Editing an antibody Fv against a phage tail assembly protein

The target is a phage tail assembly protein from Rhodomicrobium.

Target sequence, whose residues carry no prefix: MAAPAKETIYKLLVPVTFEGSERTEIKLRRVKARDIRDLEREDAGSAQTFFLISRLSGWPPEGVEEMDAADIEGVATIIEGFIGKKRPRR

Starting Fv, with heavy (H:) and light (L:) chains each numbered sequentially: VH: EVKLVESGGGLVKPGGSLKLSCAASGFKGFSPGMSWIRQTPEKRLEWVATIYTSNGDTYYPDSVKGRFTISKDNARNTLYLQMSSLRSGDTALYYCTRSEGIFRIILVWGQGTTVTVSS VL: DVLMTQTPLSLPVSLGDQASISCRSSQSLLLSYGLQGLEWYLQKPGQSPKLLIYKASKRLSGVPDRFSGSGSGTDFTLKISRVEAEDLGVYYCFQNLEGPLTFGSGTKLEIK

The two are predicted to dock like this:
Amino acid sequence: MAAPAKETIYKLLVPVTFEGSERTEIKLRRVKARDIRDLEREDAGSAQTFFLISRLSGWPPEGVEEMDAADIEGVATIIEGFIGKKRPRR
Amino acid sequence: EVKLVESGGGLVKPGGSLKLSCAASGFKGFSPGMSWIRQTPEKRLEWVATIYTSNGDTYYPDSVKGRFTISKDNARNTLYLQMSSLRSGDTALYYCTRSEGIFRIILVWGQGTTVTVSS
Amino acid sequence: DVLMTQTPLSLPVSLGDQASISCRSSQSLLLSYGLQGLEWYLQKPGQSPKLLIYKASKRLSGVPDRFSGSGSGTDFTLKISRVEAEDLGVYYCFQNLEGPLTFGSGTKLEIK
């Protein structure tokens, strides 16, 4: 079986500009145990999602806050796979 | 303040159809998963349908698959449940719900709308 | 399908008592990094259900610390250290790890 990729690239539906640079994709490293530990400081729900996206991509919170909602959901789905969470089956 | 308000429940005969609506308000920025969850007269909670509002993927348990269709109208910020081929076992209080975050916790429930399937 | 078994179905208490509610899943709810896909909801009389605890042991903000969740894998417990009148209602455990999403049958916490 193949080893998991070190990074996953997600192509944004809506580009994001921050710090003077337009971004058309976001790269996500895999989750580490310390990311989950540090997540405990954030309110449940959206705040934890934004925290993880920022931590795994290296983007500042301001950049993550500018992402289109569809892109947030797409990235969240990738992160769910990293932690083993499954979507309901059809 | 996020609010969900269901409507469209009523009395219907077996084999009939009914369409439920859920008006959503107070949302910011992005479209997490929304679901219909029903509570039977015996007070059991049963998941009925989920839609991921950003990409439109839908999911159903076998008990309703092929009979129920979840959908949304983004312009009206409204979630729907089209029910057909209704059976007495579908009698329940139907909740509209909104899940949030990576753990998909259900943070918002409506007050529910009652569907009664009876001869 | 993941079967969620709650005991007891009815739990009569006096105010101030400790209460303990059990939930057992037919499959492990363990995720990566020790996370668990187990949640506890309370439905007070005349209200919709509300989330109390997620990840088996994490209280939602605003939930009193007299509520605690514990357990791992397939065995989970919700404890209320001193029952207050506002705690009465039906408690449900819930797994959202694997479809179909499933609730426990409920435990009614009520006055003796």

Every structure and binding outcome here is predicted by a computer model, and none is measured.

Is H:F30->Y a gain-of-affinity edit? No, predicted affinity is about unchanged. In CDR-H1, the phenylalanine rests against target S46, F50, A69 and I72. Tyrosine lies against T49, I72, E73 and A76, and its backbone hydrogen-bonds to S46. One set of contacts seems to replace another of similar worth, so the starting design remains the parent, the best design so far and the one we edit next.

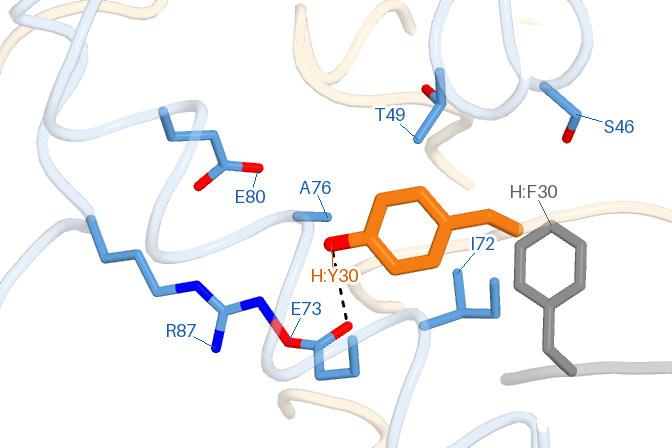
H:F30->Y near target S46, T49, I72 and E73, with the old binder laid onto the new pose, the old side chain gray, the new one orange and target residues blue. Only one of the repeated predictions is pictured each time, with dashes for its possible hydrogen bonds; a bond that most other predictions lack is treated as absent in the text.

Is the interaction likely to be reinforced by L:G99->S? No, it is likely left as is. This CDR-L3 glycine only grazes target P88 and R89. Serine settles against P88, but so small a contact apparently adds little, and we keep the parent.

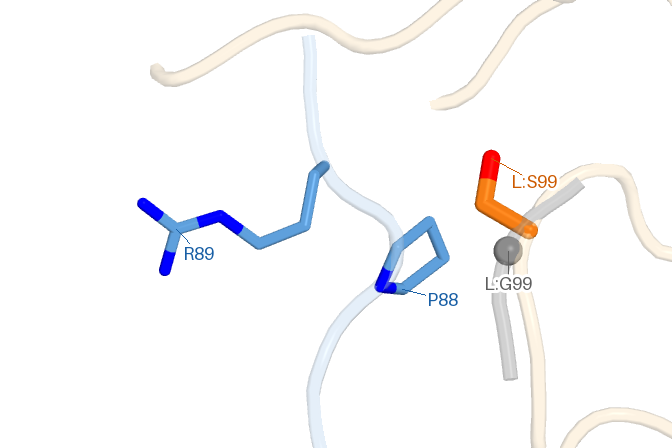
L:G99->S beside target P88 and R89.

Were the binder to carry L:K58->S, how would it fare? Likely better than the parent. In CDR-L2, a salt bridge to target E40 becomes a hydrogen bond. L:K55 already pairs with E40, so a small polar partner may suit it better than a second long cation. Elsewhere, H:F30 trades target A69 for E73 and A76, and H:S54 gains a backbone hydrogen bond to E73. This mutant becomes the parent.

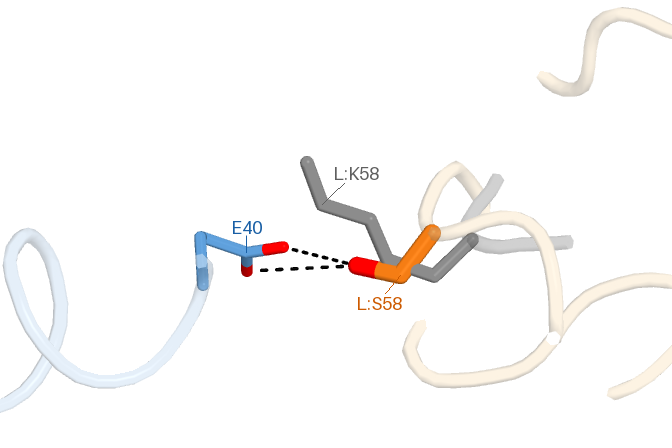
L:K58->S beside target E40.

Is binding lower or higher after L:S32->N? Higher, by prediction. This CDR-L1 serine touches target I83 and hydrogen-bonds to its backbone through both main chain and side chain. Asparagine keeps the packing and the main-chain bond, while its longer amide reaches the backbone of F82, plausibly a more comfortable geometry. Elsewhere some packing is gained, and hydrogen bonds to target E73 and V31 are lost. We carry the edit forward.

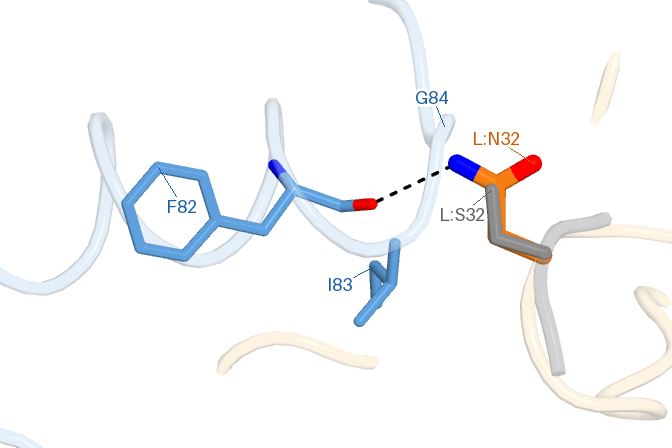
L:S32->N with target F82, I83 and G84.

Is the H:S54->I + L:N96->Y mutant an improvement over the parent? No, it is a predicted step backward, and we drop it. In CDR-H2, H:S54 gives up a hydrogen bond to target R87 for isoleucine packing against E73. In CDR-L3, L:Y96 leans on target K85 without the backbone hydrogen bond that asparagine makes. H:R104 also loses its hold on K86 and R87. Losing polar anchors on this charged loop may explain the result, though we cannot apportion the blame.

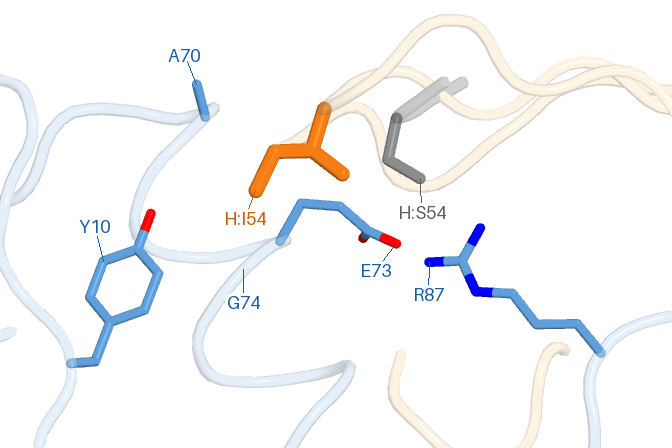
H:S54->I near target A70, E73 and R87.

Does H:T53->S bring a gain in affinity? No, computed affinity is essentially unchanged. Neither threonine nor serine holds a lasting contact with the target from this CDR-H2 position, so removing a methyl group presumably matters little. The parent stands.

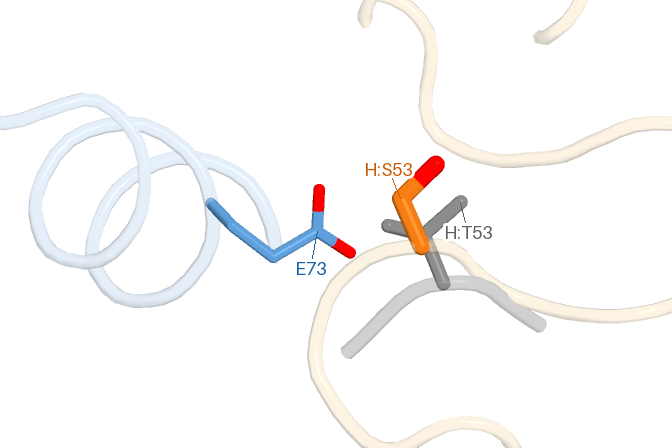
H:T53->S near target E73.

Is H:F30->Y + L:Y33->F likely to reinforce the interaction? No, it likely leaves things as they are, and the parent stays. Either ring at H:30 now meets target T49, I72, E73 and A76, with the same backbone bond to S46. In CDR-L1, L:F33 keeps target V31 and I36 and exchanges I83 for K32. Neither hydroxyl appears to matter much in this setting.

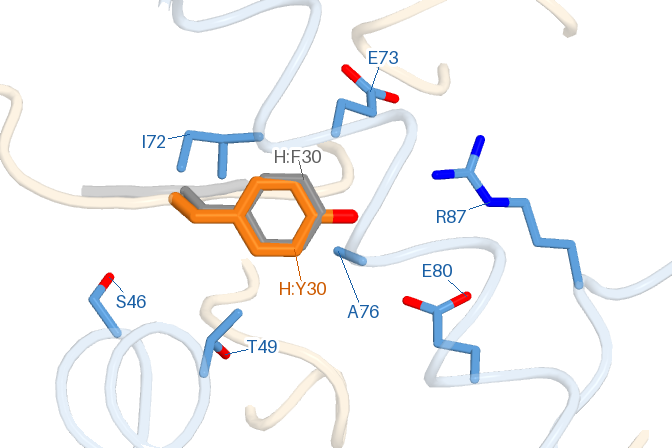
H:F30->Y among target S46, T49, I72, E73 and A76.

How would a binder carrying H:R104->W + H:I105->L + L:G99->Y fare? Likely better than the parent. In CDR-H3, H:R104 forms a salt bridge with target E80 and bonds to the K86 backbone, but sits close to the positive R87. Tryptophan hydrogen-bonds to E80 and still lies against K85, perhaps relieving that repulsion. H:L105 only brushes A44, which isoleucine packs against, while L:Y99 covers target P88, which glycine hardly reaches. Aromatic rings often pair well with proline, but no edit is isolated here. All three go forward.

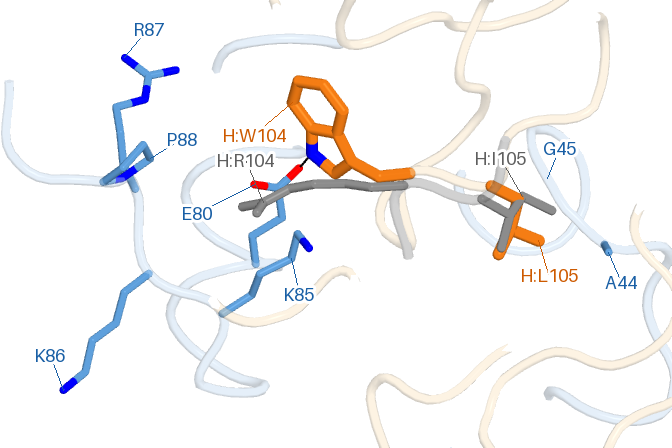
H:R104->W + H:I105->L with target A44, E80, K85 and R87.

Does binding come out lower or higher after H:I102->L + L:Y33->W + L:L97->W? Far lower, the model predicts. In CDR-H3, H:L102 retains target T49 and L52 but exchanges A76 and E80 for I79. L:W33 adds F82 to its contacts, and L:W97 in CDR-L3 presses on I83 and K85, where leucine only skims the loop. Meanwhile L:L35 loses I83 and H:Y59 loses R90. Altered branching or crowding by two indoles could be responsible. We keep the parent.

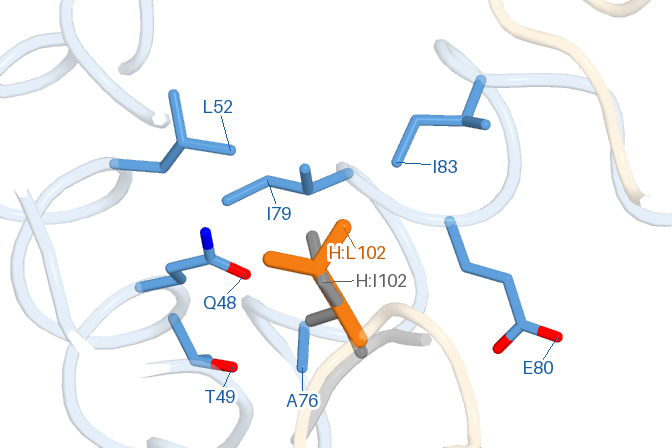
H:I102->L among target T49, L52, A76, I79 and E80.

Does the H:E100->H + H:F103->Y mutant improve on the parent? No, it is predicted to be a large step backward. Both edits lie in CDR-H3. H:E100 nestles against target G45 and S46, hydrogen-bonding to the side chain and backbone of S46, whereas histidine finds no stable partner. H:Y103 keeps L39 but loses I83. A carboxylate suits the start of a helix and a hydroxyl may be unwelcome among hydrophobic residues, so either edit could hurt. Neither is kept.

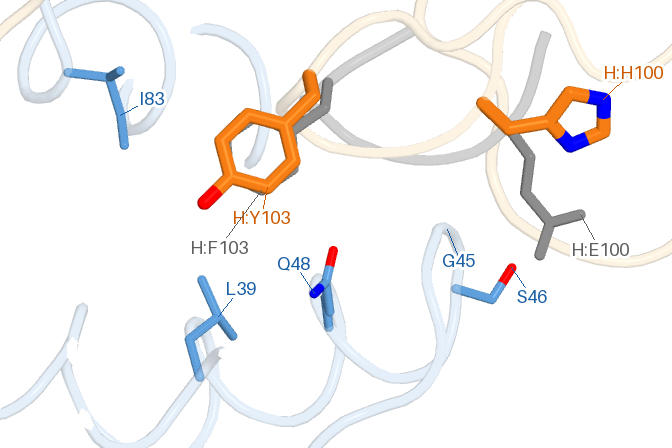
H:E100->H + H:F103->Y with target L39, G45, S46 and I83.

Is L:N32->V + L:Y54->I + L:S61->Y a gain-of-affinity combination? No, it sharply reduces predicted affinity and is discarded. L:V32 still touches target I83 but loses the hydrogen bonds to the F82 and I83 backbone. Framework residue L:Y54 lies against A44 and hydrogen-bonds to Q48, and isoleucine scarcely reaches either. In CDR-L2, L:Y61 loses serine's faint contact with D43. The missing hydrogen bonds are a plausible cause, though the edits cannot be separated.

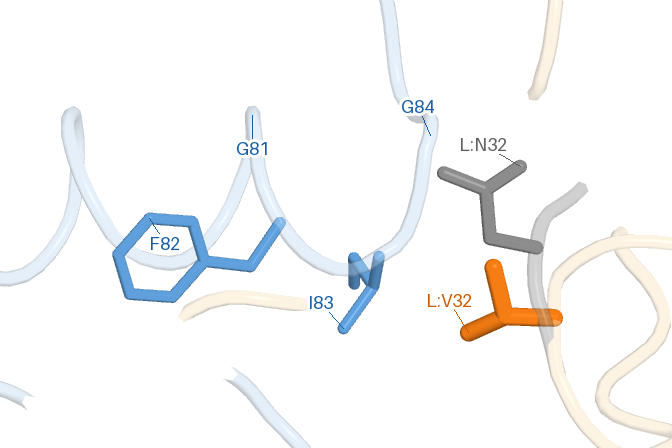
L:N32->V beside target F82, I83 and G84.

Would L:S61->T reinforce the interaction? No, it is likely left as is. Threonine hydrogen-bonds to target D43, which serine merely approaches. A bond at the rim competes with water, which may be why it earns so little. The parent is unchanged.

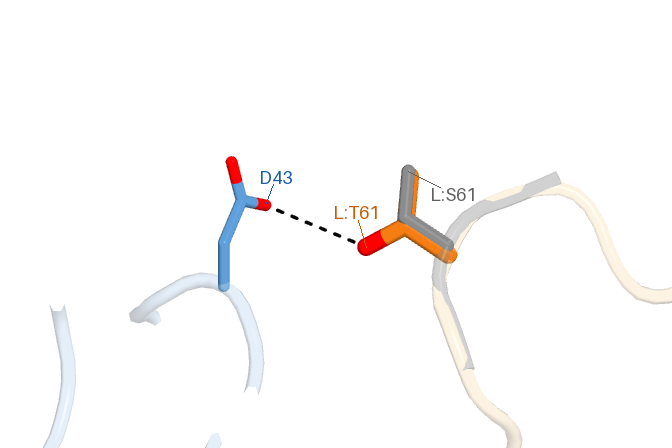
L:S61->T beside target D43.

Were the binder to carry H:F30->Y + L:L31->M, how would it compare? Likely better than the parent. H:Y30 gives up target T49 and F50 but now touches E80 and hydrogen-bonds to it. In CDR-L1, leucine meets only G84, while the flexible methionine lies against I83 and K85. It is tempting to credit methionine, since the earlier H:Y30 mutants come out level, but they have different parents and lack the E80 bond. Either edit may contribute, and both enter the parent.

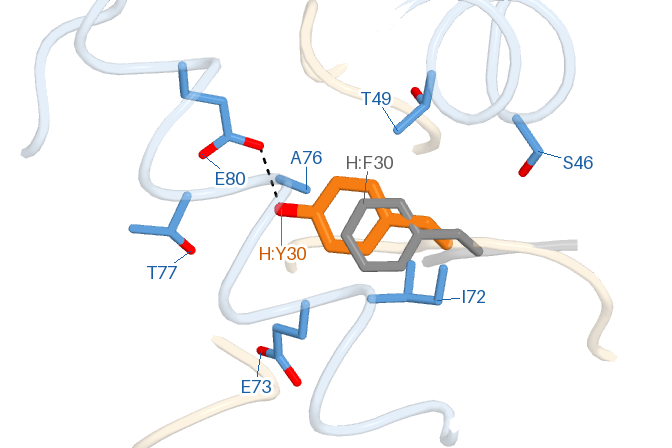
H:F30->Y near target S46, I72, E73, A76 and E80.

Is binding lower or higher with L:Y33->L? Neither; it is predicted to be essentially the same. Leucine keeps target V31 and I36 and lets go of I83. This patch seems content with a moderately sized hydrophobic group, aromatic or not. The parent keeps its tyrosine.

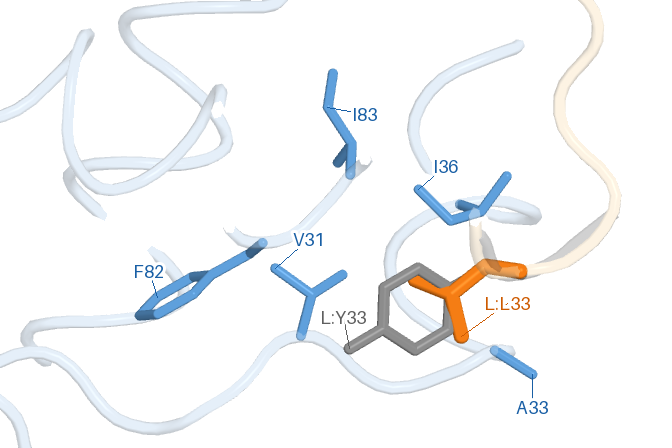
L:Y33->L with target V31, I36 and I83.

Is the L:Y54->W mutant an improvement? No, modelled binding takes a step backward. Tryptophan still lies against target A44 and Q48, but the hydrogen bond to Q48 disappears. Isoleucine at this position lacks it too, suggesting that tyrosine offers a well-placed hydroxyl as well as a ring. Tyrosine stays.

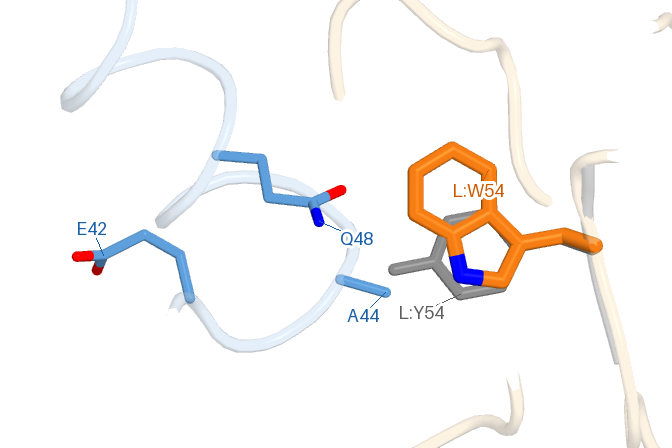
L:Y54->W near target E42, A44 and Q48.

Does L:L60->V + L:N96->S raise affinity? No, expected affinity is about unchanged, and the parent stands. In CDR-L2, valine loses only a glancing contact with target A44. L:S96 reproduces asparagine's backbone and side-chain hydrogen bonds to K85, and H:F103 gains a backbone bond to that lysine. Unlike tyrosine, a small polar residue seems able to do the job at L:96.

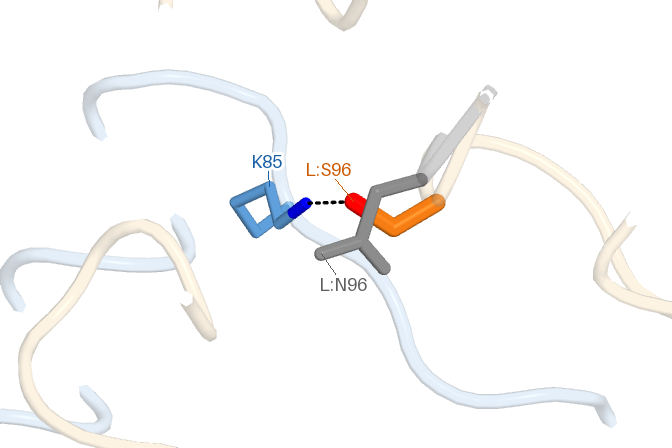
L:N96->S beside target K85.

Is the interaction likely to be reinforced by H:G101->A + L:S58->V + L:L60->I? No, it is likely badly undermined. In CDR-H3, alanine presses on target G45, which glycine only grazes, and neighboring H:E100 loses its hydrogen bonds to S46. L:V58 cannot make serine's bond to E40, while L:I60 remains marginal near A44. The bond from H:Y30 to E80 also goes. The added methyl may displace the loop, but the lost serine hydroxyl could matter too. We keep the parent.

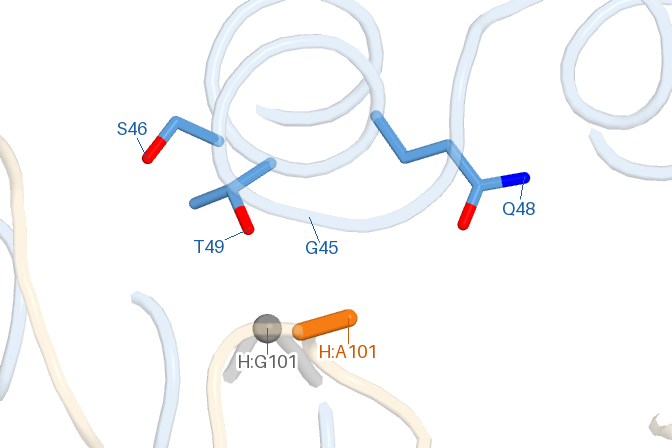
H:G101->A among target G45, S46, Q48 and T49.

How would the binder fare with L:M31->Q + L:L35->N? Likely worse than the parent, which we retain. In CDR-L1, L:M31 lies against target I83 and K85, and L:L35 against I36 and I83. Both amides barely reach those partners, and L:N32 loses its main-chain bond to I83. Taken together, the edits suggest that this surface prefers nonpolar cover.

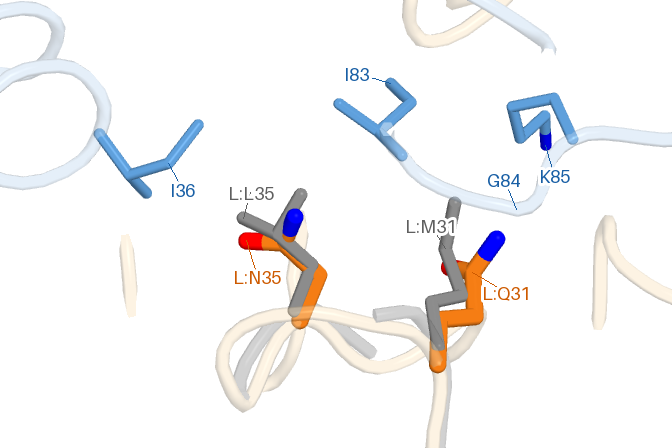
L:M31->Q + L:L35->N with target I36, I83, G84 and K85.

The best design overall therefore carries H:F30->Y + H:R104->W + H:I105->L + L:L31->M + L:S32->N + L:K58->S + L:G99->Y. It is predicted to bind far better than the starting Fv, and its interface is modelled with confidence.

Final sequence: VH: EVKLVESGGGLVKPGGSLKLSCAASGFKGYSPGMSWIRQTPEKRLEWVATIYTSNGDTYYPDSVKGRFTISKDNARNTLYLQMSSLRSGDTALYYCTRSEGIFWLILVWGQGTTVTVSS VL: DVLMTQTPLSLPVSLGDQASISCRSSQSLLMNYGLQGLEWYLQKPGQSPKLLIYKASSRLSGVPDRFSGSGSGTDFTLKISRVEAEDLGVYYCFQNLEYPLTFGSGTKLEIK

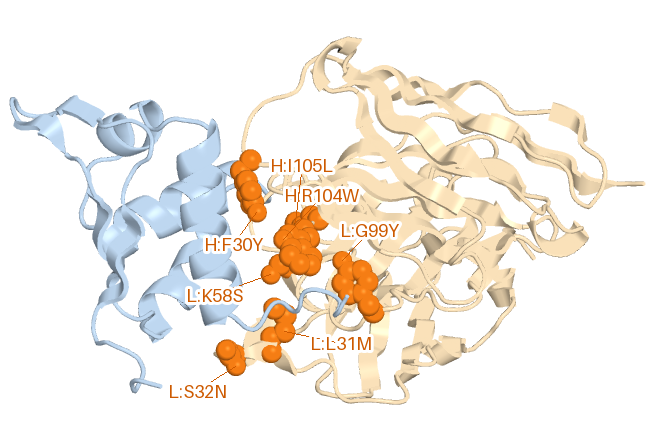
The whole final complex, with the target pale blue, the binder pale orange and side chains that differ from the start as orange spheres.

What, then, does this target want from a binder? The predictions favor hydrophobic cover on its helices: H:Y30 and H:I102 along the stretch from I72 to E80, H:F103 against L39 and I83, and L:M31 and L:L35 around I83. L:33 accepts tyrosine, phenylalanine or leucine.

Around that core, they favor well-placed polar groups: the H:E100 carboxylate at target S46, the L:N32 amide at the F82 backbone, the L:Y54 hydroxyl at Q48, a small polar L:96 at K85, and serine at L:58 sharing E40 with L:K55. Near the basic tail, they favor a combination that includes neutral H:W104 and a tyrosine at L:99 against P88. The evidence is cleanest at L:32, L:54 and L:58, where single edits change the outcome; most other preferences are inferred from grouped edits.

The predictions argue against trading those hydrogen bonds for bulk or putting polar residues at L:31 and L:35. They also advise caution about altering H:100 through H:103 or crowding target I83 with tryptophans, since every mutant that does so is predicted to bind far worse.